Side-chain replacements in a nanobody designed against a flavodoxin-like protein

The target is a flavodoxin-like domain-containing protein from the Asgard group. Its site is a mostly helical surface of charged, small polar and hydrophobic side chains.

Target sequence: MKVAVVYESTRGRTKAMAEAIYESVISTGAECVIFDAREFPGIDDICALALGSSTRMKRTLPMVKRLLSELPALNGLPAAAFGSYGWSGEAPDEIADRLKDLGASLIEGKPIKAKDYPSDSILDECRALGTKLASRCQ

Starting nanobody (VHH) sequence: QWQLVESGGGLVQAGGSLRLSCTASGFDFEDYMYGWYRQTAGNEREWVAFIFRNGSTNYADSVKGRFTISRDNAKNTVYLQMNSLKPEDTAVYYCAAYDKNEMEFSWGQGTPVTVSS

The predicted pose of the binder on its target:
């Protein structure tokens, strides 16, 4: 079973966060896949999920919104939300709330958020998240 | 020819220290991320420590606070400082380089570490 990192990004900033999570997972020797939300095939054979979106117009981007509407009950699946923002960072909060409503086990108390391009400190938080997600796929 | 060579392994008593080195040749050292992994007979290789291109590090829970990974780009070398060693740390230790473009690890031949009680 694999960790999945799924994101939707407009300027590559949320993508940079997703890549940091992915690299941290594979560094532990765990299997990981990374997808643009458009291309994500679903949660079959997934043991943990990181789902991220940039915030646009105070909301989650369309493909992550669609993905969330199509997900089945998550039945305790370890999960986390993340994303970048320019003005306000509602998308990661919306994602976390929806994942919890679907029955996911949220790994982090709060989503990881980056104002503009993620700093090294924010990327280190993404790496720490990746290590936590990998530990749930043993 | 592309190569990773580990050194510094050996026999040490519990509570002791060792410093492992991994020298890379045949590629641009700065473009890669590096890790240390270990393996005991009959078991899968397990992650120990990892260092990213920007110098950030991650550690397995079992070694946090005892082991430190570092890199010296001028010497094309990755280090693993192992302190407060326990018998459970006995393994063959492997250096690995991760190529982001190929999405593959390349492995050294390993250096054995034995921690006696």
């Amino acid at each position: 079973m694999k960790v999945a990192v799924v994101y939707e990004s407009t300027r590559g900033r949320t993508k940079a966060m997703a890549e940091a999570i992915y690299e941290s997972v594979i560094s532990t020797g765990a299997e990981c896949v990374i997808f643009d939300a458009r291309e994500f095939p679903g949660i079959d054979d997934i043991c943990a999920l990181a789902l991220g979106s940039s915030t646009r117009m105070k909301r989650t981007l369309p493909m992550v919104k669609r993905l969330l509407s199509e997900l089945p009950a998550l039945n305790g699946l370890p999960a986390a939300a993340f994303g970048s923002y320019g003005w306000s960072g509602e998308a990661p909060d919306e994602i976390a709330d929806r994942l919890k409503d679907l029955g996911a086990s949220l790994i982090e108390g709060k989503p990881i958020k980056a104002k503009d391009y993620p700093s090294d400190s924010i990327l280190d938080e993404c790496r720490a998240l990746g290590t936590k997600l990998a530990s749930r796929c043993q | 020819q592309w190569q990773l060579v580990e050194s510094g392994g050996g026999l040490v008593q519990a509570g002791g220290s060792l410093r492992l080195s991994c020298t890379a040749s045949g590629f641009d050292f700065e473009d890669y991320m590096y890790g240390w992994y270990r393996q005991t007979a009959g078991n899968e290789r397990e992650w120990v420590a990892f260092i990213f291109r920007n110098g950030s590090t991650n550690y397995a829970d079992s070694v946090k606070g005892r082991f430190t990974i570092s890199r010296d780009n001028a010497k094309n070398t990755v280090y693993l400082q192992m302190n407060s060693l326990k018998p459970e740390d006995t393994a063959v230790y492997y250096c690995a380089a991760y190529d982001k473009n190929e999405m593959e690890f390349s492995w050294g031949q390993g250096t054995p570490v034995t921690v006696s009680s």

All structures and outcomes here are computed, not measured. Numbering is sequential along each chain, without an antibody scheme. Each variant carries replacements in the nanobody and is compared with the reference, the best design so far.

Initially, the nanobody's framework residues Tyr37, Trp47 and Phe50 gather around target Ser27. Its CDR1 and CDR2 loops meet target Glu23, CDR2 extends to target Asp124, Arg127 and Thr131, and CDR3 reaches target Glu19, Tyr22, Glu23 and Ile26.

Under the replacement of asparagine 58 with threonine in CDR2, predicted binding is better. Asn58 hydrogen-bonds to target Ser24 and Thr131, whereas Thr58 rests against Thr131. A compact, branched side chain may suit this spot better than an amide, whose hydrogen bonds compete with water. This variant becomes the reference.

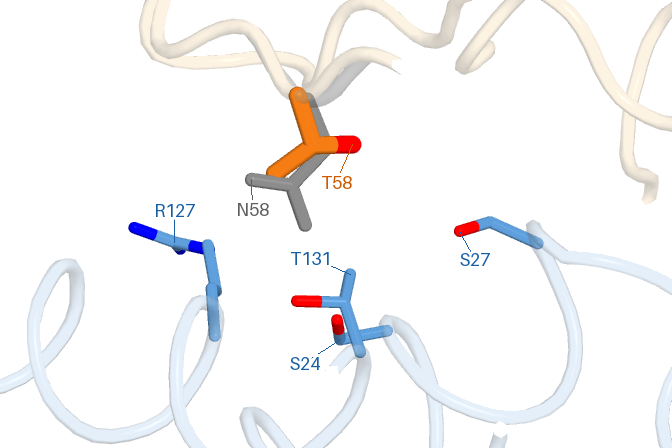
Asparagine 58 to threonine, with the old side chain gray, the new one orange, and target Ser24, Ser27, Arg127 and Thr131 blue. These views use one predicted model apiece and draw its polar contacts as dashes; a bond that most other predictions lack is treated as absent in the text.

The predicted consequence of methionine 33 to arginine in CDR1, with phenylalanine 52 to glutamine in CDR2, is greatly weakened binding. In the reference, both residues lie against target Glu23, and Phe52 also covers target Ser24 and Arg127. The variant cannot be placed reliably, so its contacts are unknown.

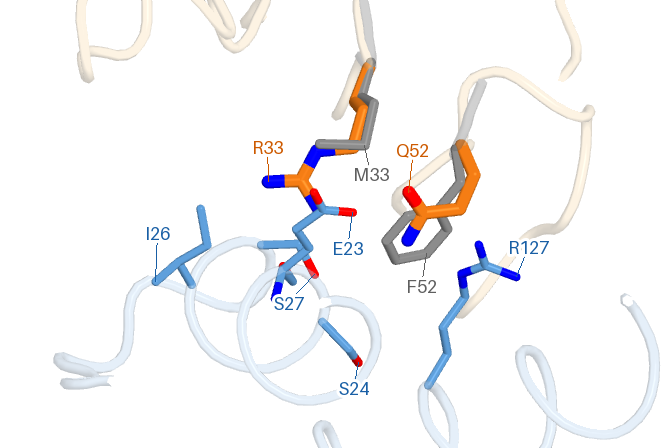
Methionine 33 to arginine and phenylalanine 52 to glutamine, overlaid on the reference pose near target Glu23, Ser24 and Arg127.

With the reference as the baseline, serine 56 to glycine in CDR2 plus methionine 103 to lysine in CDR3 raises predicted affinity. Position 56 gives up a hydrogen bond to target Asp124 and only grazes it and Arg127. Lys103 brushes target Tyr22 and Ile34, where methionine leans on Tyr22. Meanwhile, binder Asn54 gains hydrogen bonds to target Asp120 and Arg127, perhaps because glycine lets the loop settle closer. Neither replacement is isolated, and both are carried forward.

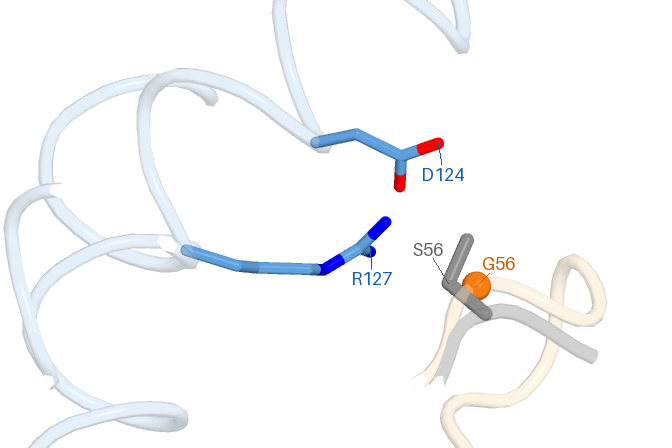
Serine 56 to glycine, with target Asp124 and Arg127.

Against the target, glycine 56 to alanine makes for a much worse predicted binder. The added methyl group contacts target Arg127, but binder Asn54 loses its hydrogen bonds to target Asp120 and Arg127. The loop probably needs the clearance or backbone freedom of glycine, which is retained.

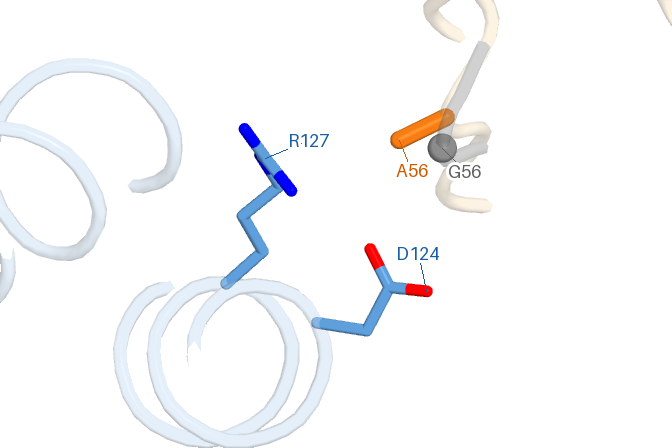
Glycine 56 to alanine, with target Asp124 and Arg127.

When phenylalanine 52 to leucine and, in CDR3, tyrosine 98 to arginine are introduced, modelled binding is severely weakened. No dependable arrangement of the complex emerges. Leucine lacks the flat ring that spans target Glu23, Ser24 and Arg127, while arginine brings charge to where Tyr98 meets the target's hydrophobic Ile26. Either could be responsible.

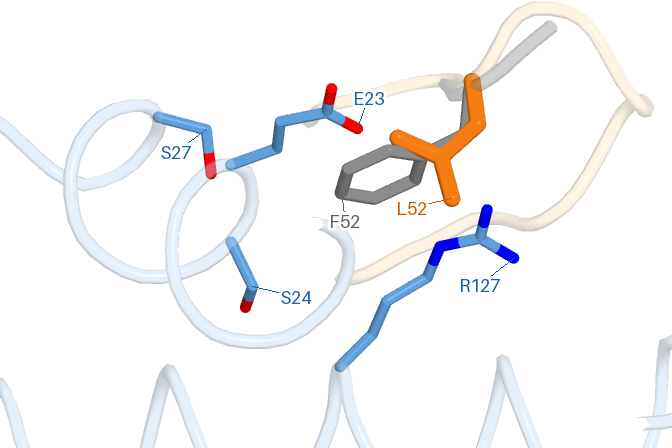
Phenylalanine 52 to leucine, overlaid on the reference pose near target Glu23, Ser24, Ser27 and Arg127.

In the variant combining asparagine 54 to tyrosine in CDR2 with lysine 100 to tyrosine in CDR3, predicted recognition is far poorer. In the reference, Asn54 hydrogen-bonds to target Asp120 and Arg127, and Lys100 forms a salt bridge with target Glu23. Bulky rings may disrupt these polar pairings, though the variant's placement is too uncertain to tell.

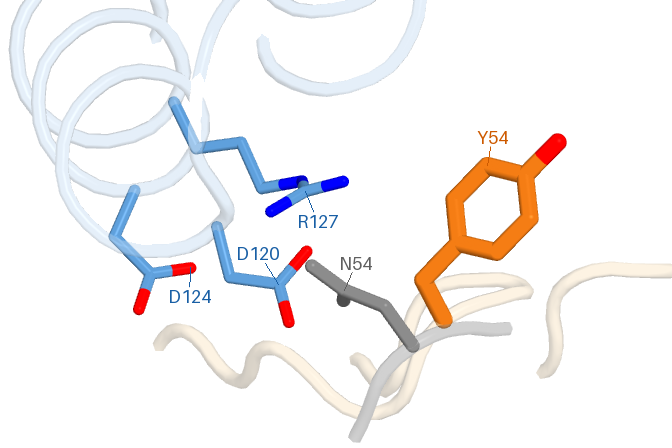
Asparagine 54 to tyrosine, with target Asp120, Asp124 and Arg127.

Under phenylalanine 52 to tyrosine together with tyrosine 98 to alanine, computed binding is much worse. The complex has no trustworthy geometry. An added hydroxyl may fit poorly among target Glu23, Ser24 and Arg127, or alanine may leave target Ile26 uncovered. The pair does not show whether Tyr52 alone is tolerated.

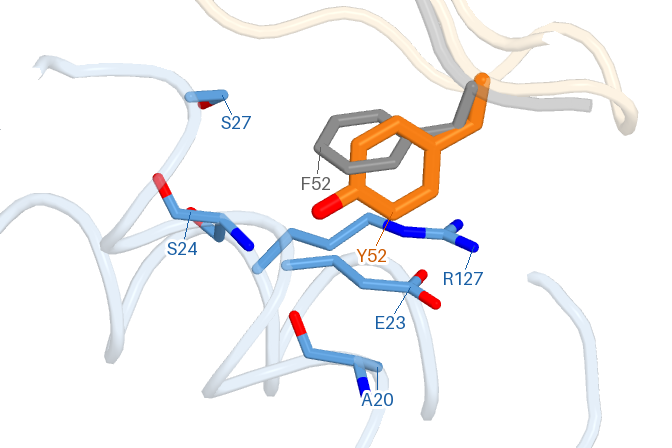
Phenylalanine 52 to tyrosine, overlaid on the reference pose near target Ala20, Glu23, Ser24 and Arg127.

The expected consequence of methionine 33 to proline with phenylalanine 52 to isoleucine is a large loss of binding. Both original residues contact target Glu23, and their successors cannot be located with confidence. Proline could distort CDR1, and branched isoleucine could be the wrong shape for the space the ring fills.

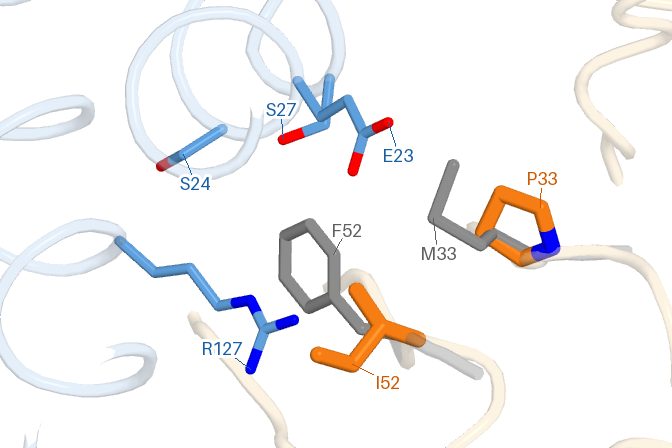
Methionine 33 to proline and phenylalanine 52 to isoleucine, overlaid on the reference pose near target Glu23, Ser24 and Arg127.

Relative to the reference, phenylalanine 52 to aspartate sharply lowers predicted affinity. This replacement alone leaves the binding mode unresolved. Aspartate might in principle pair with target Arg127, but it removes a broad nonpolar surface and brings negative charge near target Glu23 and Asp124. The ring's packing appears to matter more.

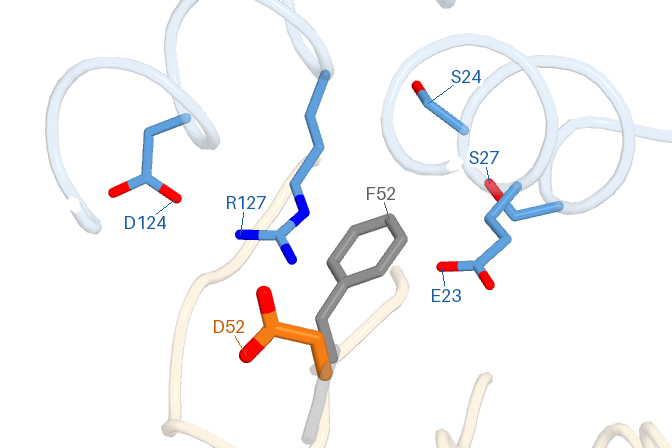
Phenylalanine 52 to aspartate, overlaid on the reference pose near target Glu23, Ser24, Asp124 and Arg127.

Against the target, methionine 33 to serine with asparagine 54 to aspartate makes for a better predicted binder. Ser33 relinquishes the contact with target Glu23 and makes no lasting substitute. Asp54 trades hydrogen bonding for a salt bridge with target Arg127, despite the like charge of target Asp120 nearby. Binder Thr58 now also meets Arg127, and binder Lys100 gains a salt bridge with target Glu19. The charge pairing plausibly outweighs the repulsion, but neither replacement can be credited alone. Both enter the reference.

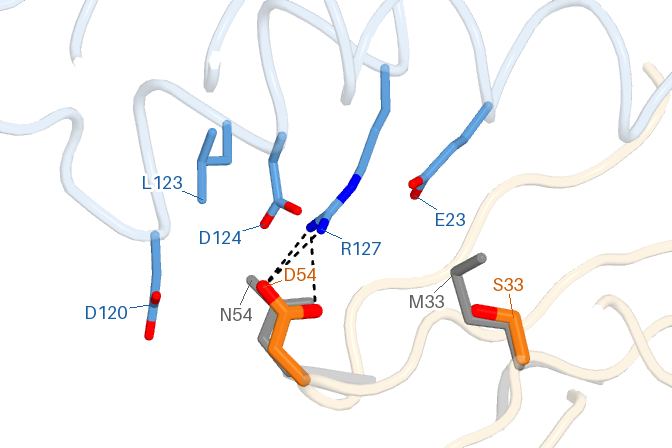
Methionine 33 to serine and asparagine 54 to aspartate, with target Glu23, Asp120, Asp124 and Arg127.

When tyrosine 98 to phenylalanine and phenylalanine 105 to methionine are introduced into CDR3, predicted binding is greatly weakened. In the reference, Tyr98 lies against target Glu23 and Ile26, and Phe105 against Ile26. Neither new residue holds a contact, and binder Lys100 loses its bridge to target Glu19. Even these conservative changes seem, together, to loosen the loop from the helix.

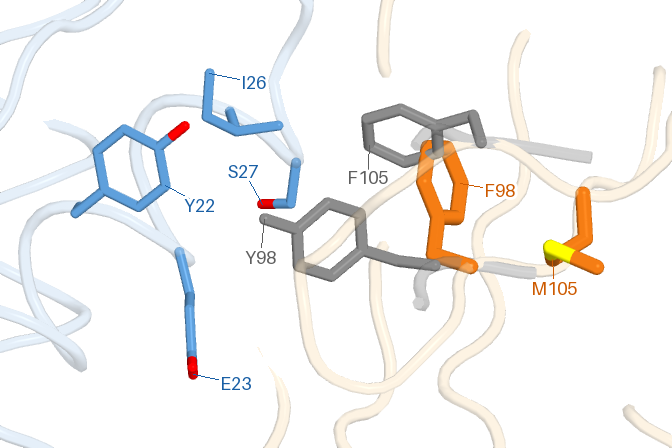
Tyrosine 98 to phenylalanine and phenylalanine 105 to methionine, with target Tyr22, Glu23, Ile26 and Ser27.

In the phenylalanine 52 to glutamine variant, computed recognition is far poorer. Now tested alone, glutamine again yields no reliable complex. A flexible amide apparently cannot stand in for the ring against target Glu23, Ser24 and Arg127, so negative charge is not needed to upset this position.

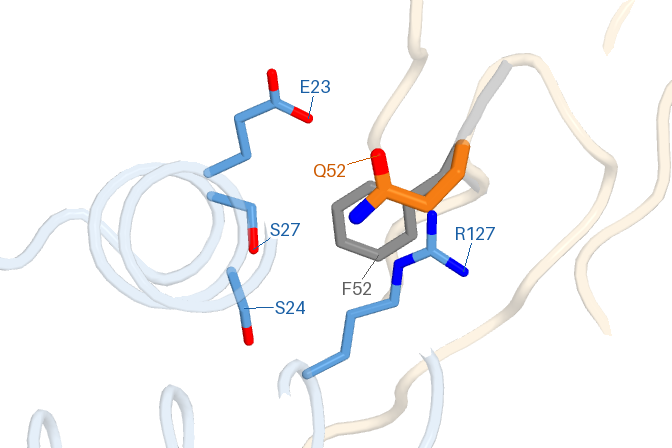
Phenylalanine 52 to glutamine, overlaid on the reference pose near target Glu23, Ser24, Ser27 and Arg127.

Under asparagine 101 to glutamate in CDR3, predicted binding is essentially unaffected. Neither side chain touches the target consistently, which probably explains why the added charge is tolerated. The reference keeps Asn101.

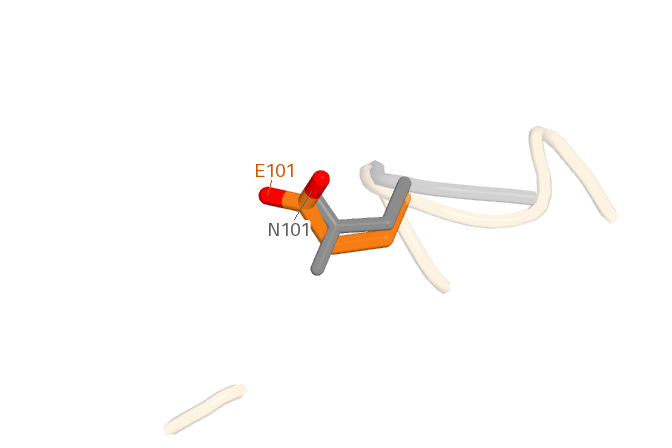
Asparagine 101 to glutamate, with no target residue near enough to draw.

The modelled consequence of phenylalanine 50 to tyrosine with glycine 56 to aspartate, both in CDR2, is much weaker binding. The variant's orientation is undetermined. The hydroxyl could crowd target Ser27, against which Phe50 rests, while aspartate adds bulk and like charge beside target Asp124. The earlier alanine result casts suspicion on position 56 without clearing Tyr50.

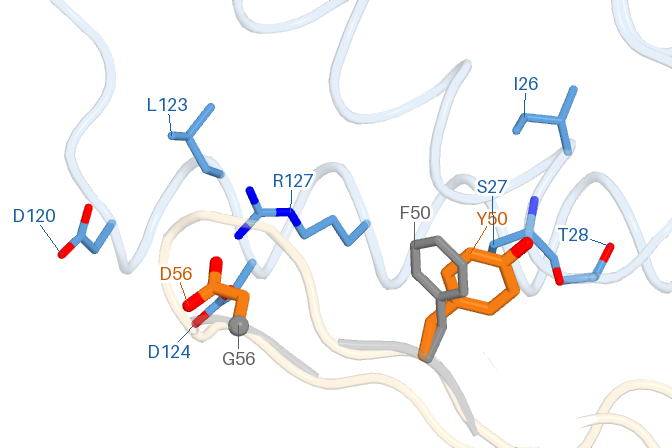
Phenylalanine 50 to tyrosine and glycine 56 to aspartate, overlaid on the reference pose near target Ser27, Asp124 and Arg127.

With the reference as the baseline, phenylalanine 52 to arginine plus tyrosine 98 to phenylalanine steeply lowers expected affinity. New contacts cannot be assigned with confidence. Arginine replaces the ring with positive charge beside target Arg127, and position 98, next to target Glu23 and Ile26, loses its hydroxyl. Earlier single replacements suggest that losing Phe52 could suffice.

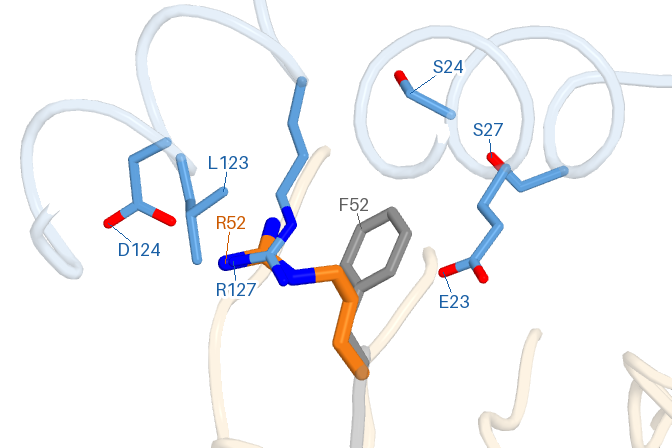
Phenylalanine 52 to arginine, overlaid on the reference pose near target Glu23, Ser24, Asp124 and Arg127.

Against the target, lysine 100 to leucine makes for a binder of about the same predicted strength. The salt bridge with target Glu19 gives way to packing against target Tyr22 and Glu23, and binder Phe50 gains contact with Glu23. Nonpolar contact seems to offset the lost charge pair. The reference keeps Lys100.

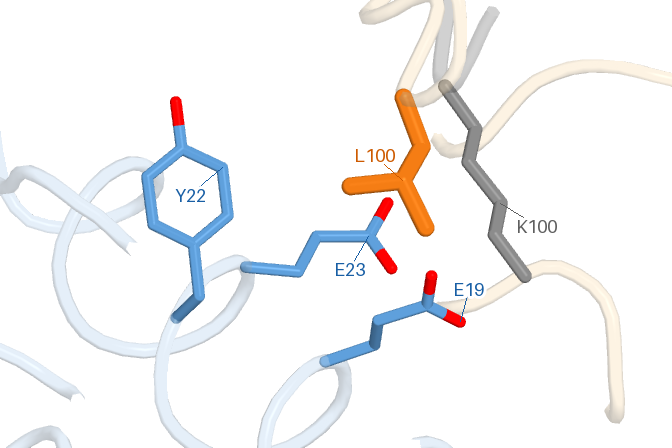
Lysine 100 to leucine, with target Glu19, Tyr22 and Glu23.

When glycine 56 to arginine and lysine 103 to glycine are introduced, computed binding is drastically weakened. No convincing complex results. Arginine may be too large for the close approach to target Asp124 and Arg127, while Gly103 lacks the side chain that rests on target Tyr22 in the reference. Their contributions cannot be separated, and neither is kept.

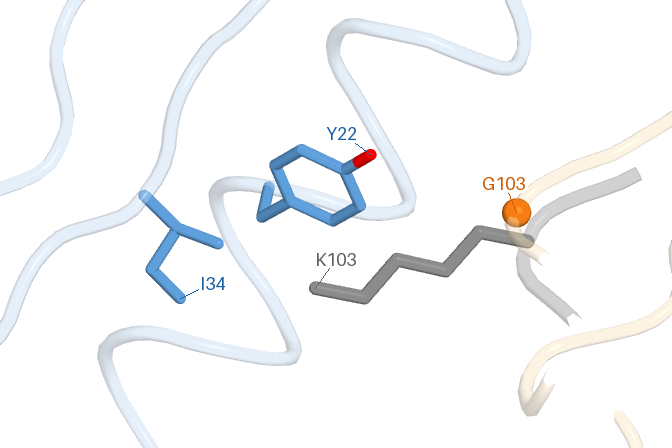
Lysine 103 to glycine, overlaid on the reference pose near target Tyr22 and Ile34.

The best design carries Ser33, Asp54, Gly56, Thr58 and Lys103. It is predicted to bind far better than the starting nanobody, through a confidently modelled interface.

Final sequence: QWQLVESGGGLVQAGGSLRLSCTASGFDFEDYSYGWYRQTAGNEREWVAFIFRDGGTTYADSVKGRFTISRDNAKNTVYLQMNSLKPEDTAVYYCAAYDKNEKEFSWGQGTPVTVSS

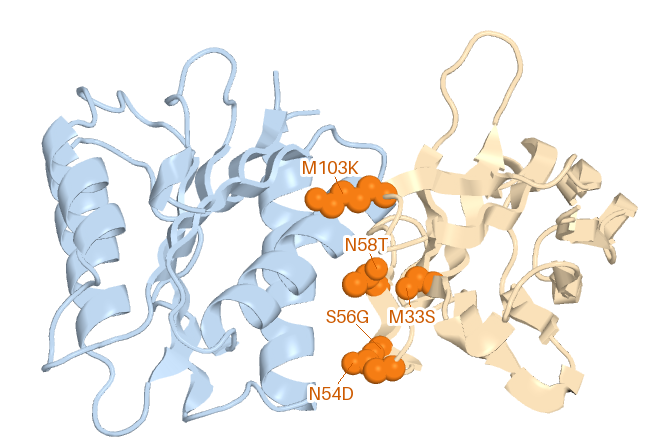
The final complex, with the target pale blue, the binder pale orange and side chains that differ from the start as orange spheres.

The predictions favor an aromatic core on the binder: Phe52 across target Glu23, Ser24 and Arg127; Tyr98 and Phe105 on target Ile26; and Phe50 with the untested Tyr37 and Trp47 around target Ser27, whose backbone hydrogen-bonds to Tyr37. Beside this core they favor threonine at binder position 58 against target Thr131, glycine at 56 and, in combination with Ser33, aspartate at 54 to pair with target Arg127. Binder Lys103 rests on target Tyr22, while binder position 100 accepts lysine or leucine, and 101 asparagine or glutamate. The clearest things to avoid are replacing Phe52 and restoring a side chain at position 56. Changes to Tyr98 and Phe105 also fare poorly, although they are tested only in paired replacements.